# Designing a minibinder against a rubrerythrin diiron-binding domain

A phenylalanine sits on one helix of this target, in a patch of leucines and small side chains bordered by arginines and glutamates. The protein is a rubrerythrin diiron-binding domain-containing protein from Geobacteraceae, and its partner is a helical minibinder of 66 residues.

Target sequence: MNSRDMELRKEGDGMGYYERCSAEAGVAGLSTIFRMFSEDELRHAGALRALRDGGRVDLRHSATLEGARSILRRLSAEELSRYRGDLGVYRHAMQFEALSARACAELAREALHPWERAMFQTMADEDEIHFTLLEEMQELLEDTDVQ

Starting design: MRSLDEVFDEMKEIVREARKNGMSPEEVEEKVEKLIEKAEPEDRDMLEFMLDLLMAVYEAERRRRR

Predicted structure:
Amino acid sequence: MNSRDMELRKEGDGMGYYERCSAEAGVAGLSTIFRMFSEDELRHAGALRALRDGGRVDLRHSATLEGARSILRRLSAEELSRYRGDLGVYRHAMQFEALSARACAELAREALHPWERAMFQTMADEDEIHFTLLEEMQELLEDTDVQ
Amino acid sequence: MRSLDEVFDEMKEIVREARKNGMSPEEVEEKVEKLIEKAEPEDRDMLEFMLDLLMAVYEAERRRRR
């Protein structure tokens, strides 16, 4: 991995990663879902910066689960056949979300303050939501890829 | 080779020991980065993210103690 790739990943890896996925998907519904994930990652990064700076942030639950599922229910096989992204993206992203969810859950259990615990638990919950949705998207794409 | 879980556990142990010794955040980050450098290249991005999580907590705890 070159240093440019490392810099991009360190400066907002989750947000930038999903923005790239959104741009490359070629299916408007999937692009919208990836954008939702990117926005969630931006919120998580913001919460971590506030924590480091001695501040508090009320990390509210996102509407990503319901929004993304509504989109997935409306996608046709024809629309999905237009997918242009790298399918390996889903496996990599799922690994990231699973480890992140576990790390955040552990930090929540170890947190000294209730608001820190709630923040990390919300992050873990949203990472698990991303994992589940990535699984569903991958299954839909694999079912249509048989053609 | 160690799993991502095993490396993350080791990262947590380094941070716990650093708290006892009163290490600066910069020293802690440098020590953990050396561990990450030994990991598989494909795992490093995930481990860097995990380090960001740990450092956020570490720095917050140090501020509260002052």
């Amino acid at each position: 991995m070159n240093s440019r790739d490392m810099e991009l990943r360190k400066e907002g890896d989750g947000m930038g990663y999903y923005e790239r996925c959104s741009a490359e998907a070629g299916v408007a519904g999937l692009s919208t879902i990836f954008r939702m994930f990117s926005e969630d990652e931006l919120r998580h990064a913001g919460a971590l910066r506030a924590l480091r700076d001695g501040g508090r942030v009320d990390l509210r639950h996102s509407a990503t689960l319901e929004g993304a599922r509504s989109i997935l229910r409306r996608l046709s096989a024809e629309e999905l056949s237009r997918y242009r992204g790298d399918l390996g993206v889903y496996r990599h992203a799922m690994q990231f979300e699973a480890l992140s969810a576990r790390a955040c859950a552990e930090l929540a259990r170890e947190a000294l303050h209730p608001w820190e615990r709630a923040m990390f638990q919300t992050m873990a919950d949203e990472d698990e939501i991303h994992f589940t949705l990535l699984e569903e998207m991958q299954e839909l794409l694999e079912d249509t890829d048989v053609q | 080779m160690r799993s991502l879980d095993e490396v993350f556990d080791e990262m947590k142990e380094i941070v716990r020991e650093a708290r006892k010794n009163g290490m600066s955040p910069e020293e802690v980050e440098e020590k953990v980065e050396k561990l990450i450098e030994k990991a598989e290249p494909e795992d490093r991005d995930m481990l860097e993210f995990m380090l960001d999580l740990l450092m956020a907590v570490y720095e917050a705890e140090r501020r509260r103690r002052r």

Every structure here, and the effect of every change, is inferred from computation rather than measured.

At the start, the binder's third helix lays Phe49, Met50, Leu53 and Val57 across a target surface that includes Phe96, Leu99, Leu48 and Leu107. The first helix runs alongside, pairing Asp5 with target Arg102 and Lys12 with target Glu106.

## E59M

Relative to the starting design, E59M leaves the predicted association about the same. Binder Glu59, on the third helix, forms a salt bridge with target Arg52. Methionine gives up the charge but still leans on the arginine, so the bridge appears dispensable. The starting design stays.

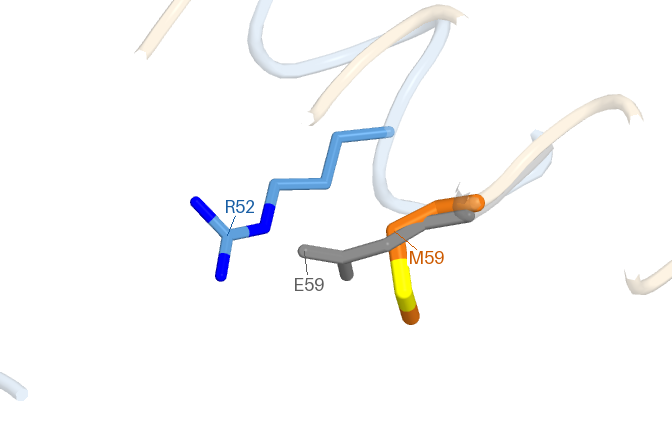
E59M beside target Arg52, with the old side chain gray, the new one orange and the target residue blue. Each close-up shows one of several predicted models, with close polar atoms joined by dashes; the text follows the consensus of the predictions, so the two can differ.

## F8Y

Consider F8Y, which is predicted to improve binding greatly. On the binder's first helix, Phe8 rests against target Ala103, and tyrosine reaches Leu99 as well. Binder Leu4 also gains target Phe96 and binder Glu42 gains target His92, while binder Arg64 leaves target His113. The added hydroxyl has no evident partner, so the benefit may come from better seating of the helices. This candidate becomes the best design so far.

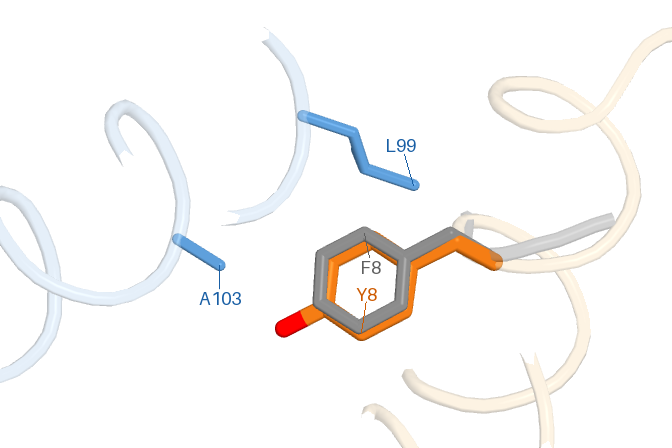
F8Y with target Leu99 and Ala103, the old binder laid onto the new pose.

## E48Q+F49Y+A56I

Following E48Q+F49Y+A56I, the binder is expected to hold the target less tightly. On the third helix, Gln48 loses the glutamate's contact with target Gly12. Tyr49 keeps target Phe96 but gives up His44, Leu48 and a backbone hydrogen bond to Gly12, while Ile56 adds target Arg52. The binder shifts, perhaps to accommodate the hydroxyl or the branched isoleucine, though no single change can be blamed. None is kept.

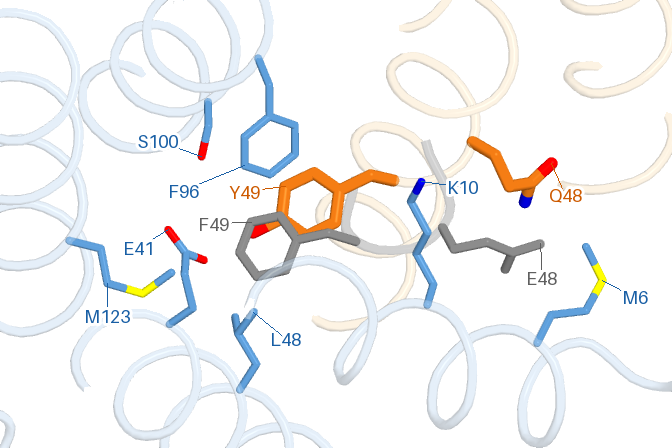
F49Y and E48Q, with target residues including Glu41, Leu48, Phe96 and Ser100.

## E59G

Let's talk about E59G. It makes little difference to predicted binding. Glycine removes both the salt bridge and the side-chain contact with target Arg52, which suggests that binder position 59 contributes little. The glutamate stays.

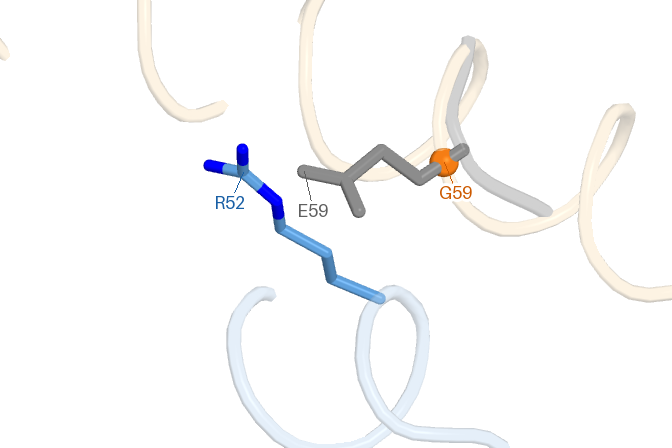
E59G next to target Arg52.

## E29D+E48P+R63K

Relative to the best design so far, E29D+E48P+R63K greatly weakens the modelled association. On the binder's second helix, the shorter Asp29 no longer bridges to target Arg52. On the third, Pro48 loses target Gly12, and Lys63 trades a hydrogen bond to the target's Leu51 backbone for a salt bridge with its Asp53. Proline inside a helix is my suspect, since it lacks the backbone hydrogen that the helix needs, but it is not isolated here. The candidate is dropped.

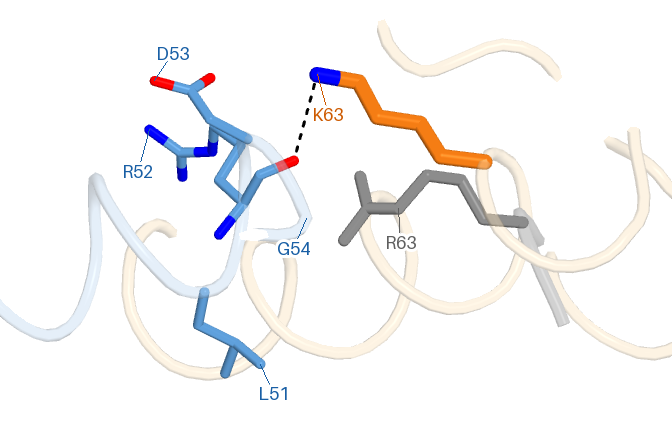
R63K beside target Leu51, Arg52, Asp53 and Gly54.

## L53F

Consider L53F, which makes predicted binding much worse. Binder Leu53, midway along the third helix, sits among target Leu48, Cys104, Leu107 and Phe120. Phenylalanine loses Phe120, and binder Leu4 and Tyr8 come off target Phe96 and Leu99, respectively. The ring is hydrophobic but probably too broad and rigid for this pocket, and leucine stays.

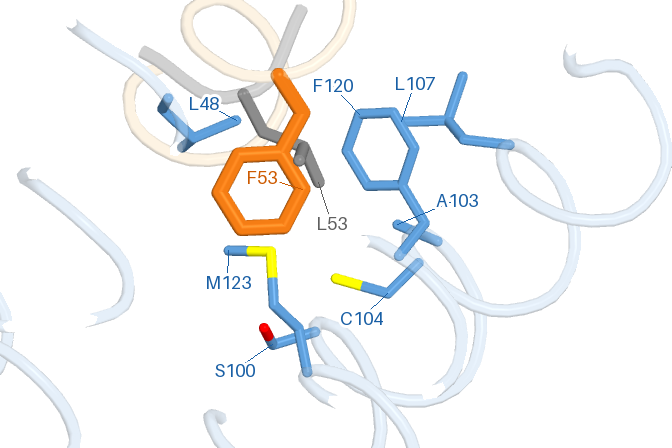
L53F among target residues including Leu48, Cys104, Leu107 and Phe120.

## L53R

Following L53R, the binder is expected to bind far less tightly. Of the same target pocket, arginine retains only Leu48. The binder moves, and its Asp45 loses a salt bridge with target Arg20. A long, charged side chain presumably suits neither the shape nor the oily lining of the pocket, and the change is discarded.

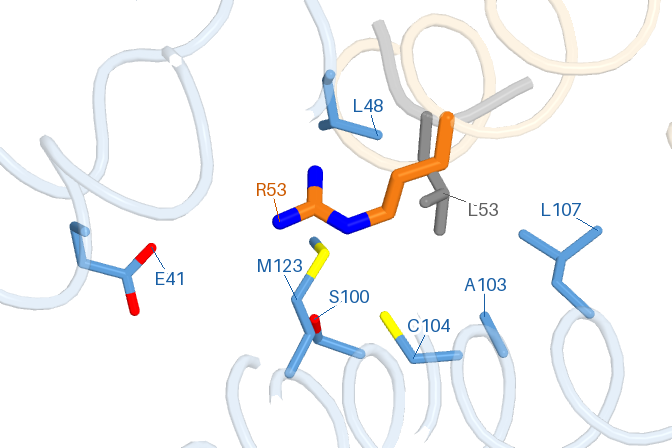
L53R among target residues including Glu41, Leu48, Cys104 and Leu107.

## K12H

Let's talk about K12H. It hurts predicted binding badly. On the first helix, Lys12 makes a salt bridge with target Glu106, whereas histidine touches that glutamate and hydrogen-bonds to it. Target Arg102 switches from binder Asp5 to Asp9, and binder Leu4 and Met46 lose target Phe96 and Tyr17, respectively. A shorter, mostly neutral side chain may hold this helix less well. Lysine stays.

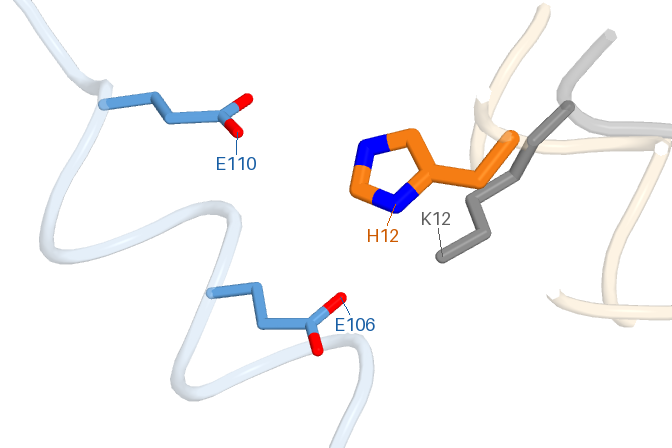
K12H with target Glu106 and Glu110.

## E42L+D45A+E48R

Against the best design so far, E42L+D45A+E48R leaves the computed association essentially unaltered. Near the start of the third helix, Leu42 keeps the contact with target His92, Ala45 swaps the bridge to target Arg20 for contact with Gly12, and Arg48 only grazes that glycine. These acidic positions seem tolerant, unless opposing effects cancel. The changes are not carried forward.

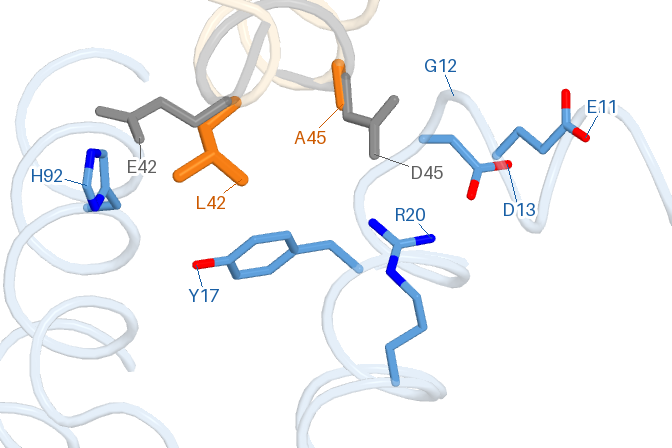
D45A and E42L, with target residues including Gly12, Tyr17, Arg20 and His92.

## M46P

Consider M46P, which is predicted to improve binding. Binder Met46 touches target Tyr17, His92 and Phe96, and proline keeps the tyrosine and phenylalanine. Binder Asp45 now meets that tyrosine too, although it and binder Glu48 end up near the like-charged target Asp13. Proline is often tolerated near the start of a helix, and its compact ring may let this end settle closer. This is the new best design so far.

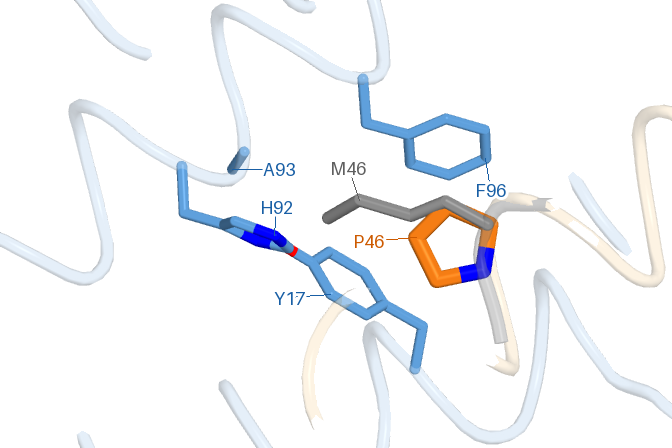
M46P with target Tyr17, His92, Ala93 and Phe96.

## M55W

Following M55W, the binder is predicted to bind less tightly. At this third-helix position, methionine and tryptophan both merely brush target Arg52, so direct contacts explain little. However, binder Glu29 and Glu59 lose their bridges to that arginine. Since Glu59 has looked dispensable, the bulky ring may be disturbing the neighbourhood more broadly. Methionine stays.

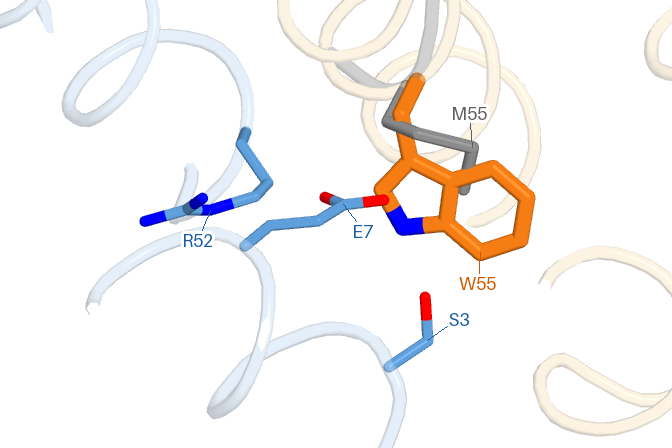
M55W with target Ser3, Glu7 and Arg52.

## L4M+D5E+D43S

Let's talk about L4M+D5E+D43S. It sharply reduces predicted binding. On the first helix, Met4 retains target Phe96 and Leu99, and Glu5 retains the bridge to target Arg102. On the third, Ser43 loses the aspartate's hydrogen bond to target His92, and binder Asp45 and Pro46 lift off target Tyr17. Loosening at this end could account for the loss, but the changes come together. All are dropped.

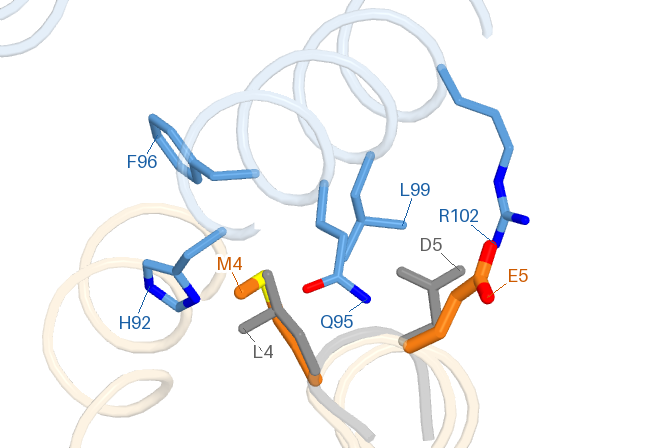
L4M and D5E, with target His92, Gln95, Phe96, Leu99 and Arg102.

## D52L+E59M+R63W

Relative to the best design so far, D52L+E59M+R63W strengthens the predicted association. On the third helix, Asp52 sits near the like charge of target Asp13, whereas leucine nestles against target Ala45, Leu48 and Arg49. Binder Asp45 and Glu48 also cease to crowd that aspartate.

Binder Met59 stays against target Arg52 without a salt bridge. Binder Trp63 keeps the hydrogen bond to that arginine's backbone, loses the one to target Leu51, and covers target Asp53 and Gly54. Exchanging repulsion for hydrophobic contact plausibly explains the gain, and all three changes are carried forward.

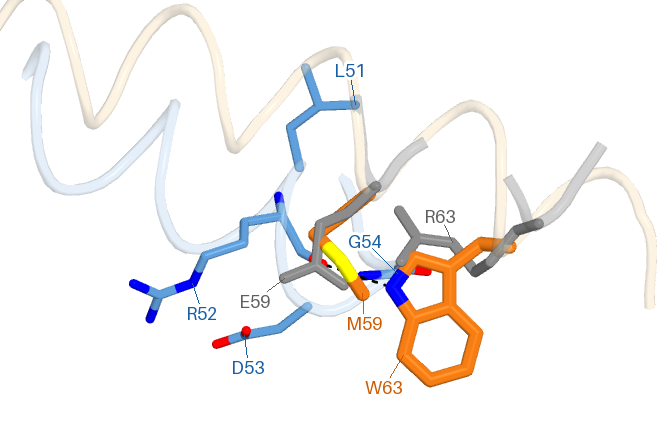
R63W and E59M, with target Leu51, Arg52, Asp53 and Gly54.

## W63R

Consider W63R, which leaves predicted binding about where it is. The restored arginine regains the hydrogen bond to target Leu51 and gives up contact with target Asp53. Tryptophan therefore seems unnecessary for the preceding gain. With E59M neutral earlier, D52L is the likeliest source, although it is not tested alone. Trp63 stays.

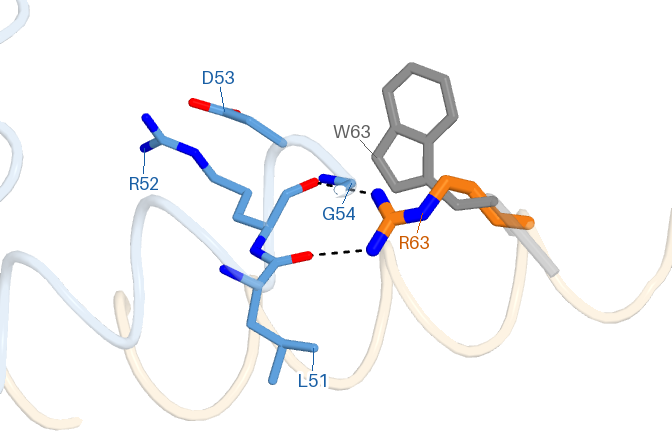
W63R beside target Leu51, Arg52, Asp53 and Gly54.

## L4M

Following L4M, the binder is expected to bind about as tightly as the best design so far. Methionine on the first helix adds target His92 and Gln95 to Phe96 and Leu99, without evident benefit. The loss with L4M+D5E+D43S thus probably involves D5E, D43S or the combination. Leucine stays.

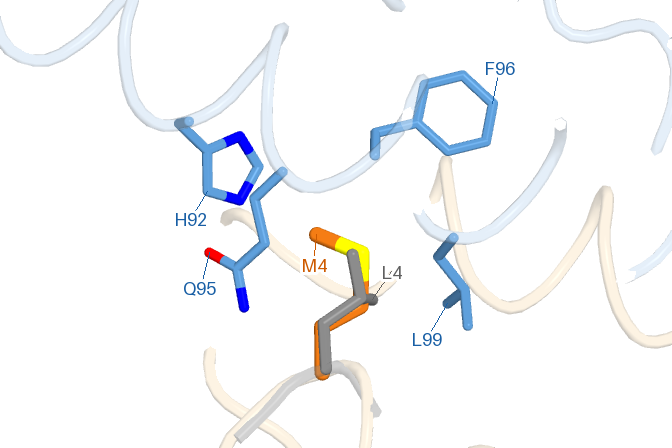
L4M with target His92, Gln95, Phe96 and Leu99.

## V57A

Let's talk about V57A. It scarcely changes modelled binding. Alanine on the third helix still reaches target Leu107, while binder Lys12 regains its bridge to target Glu106 and binder Leu53 adds target Ala103. Valine's extra bulk seems optional, and the change is not kept.

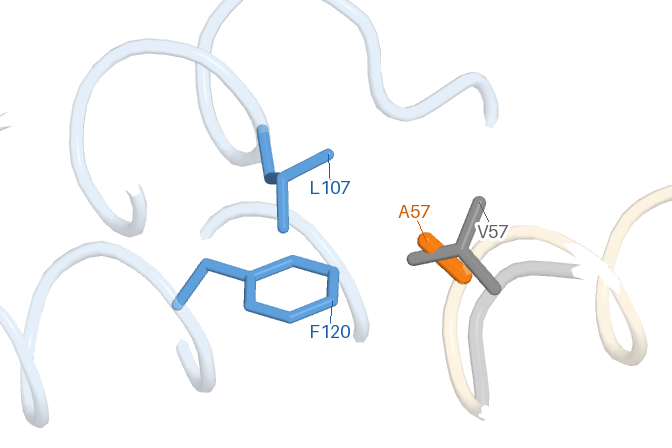
V57A with target Leu107 and Phe120.

## The design with F8Y+M46P+D52L+E59M+R63W

The best design overall carries these five changes. It is predicted to bind far better than the starting design, with a confidently modelled interface.

Final design: MRSLDEVYDEMKEIVREARKNGMSPEEVEEKVEKLIEKAEPEDRDPLEFMLLLLMAVYMAERWRRR

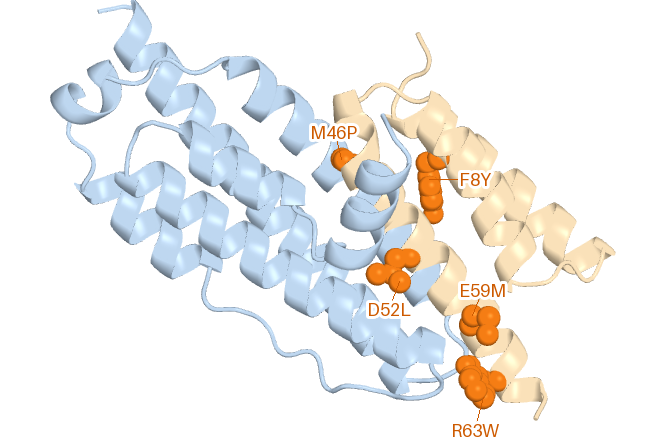
The whole final complex, with the target pale blue, the binder pale orange and the side chains that differ from the start as orange spheres.

## What this target wants

The predictions favor a well-fitted hydrophobic stripe along the binder's third helix. Leu53 fills the pocket of target Leu48, Cys104, Leu107 and Phe120, and a compact Pro46 meets target Tyr17 and Phe96. On evidence from combined changes, they also favor keeping Phe49 and placing leucine at 52, where an acid approaches target Asp13. On the first helix they favor Tyr8 against target Leu99 and Ala103, and lysine over histidine at 12, although its salt bridge comes and goes. Binder positions 4, 57, 59 and 63 tolerate the single changes tried.

The predictions disfavor phenylalanine or arginine at binder position 53 and tryptophan at 55. With less certainty, they also warn against proline at 48 and against replacing binder Asp5 or Asp43, which meet target Arg102 and His92.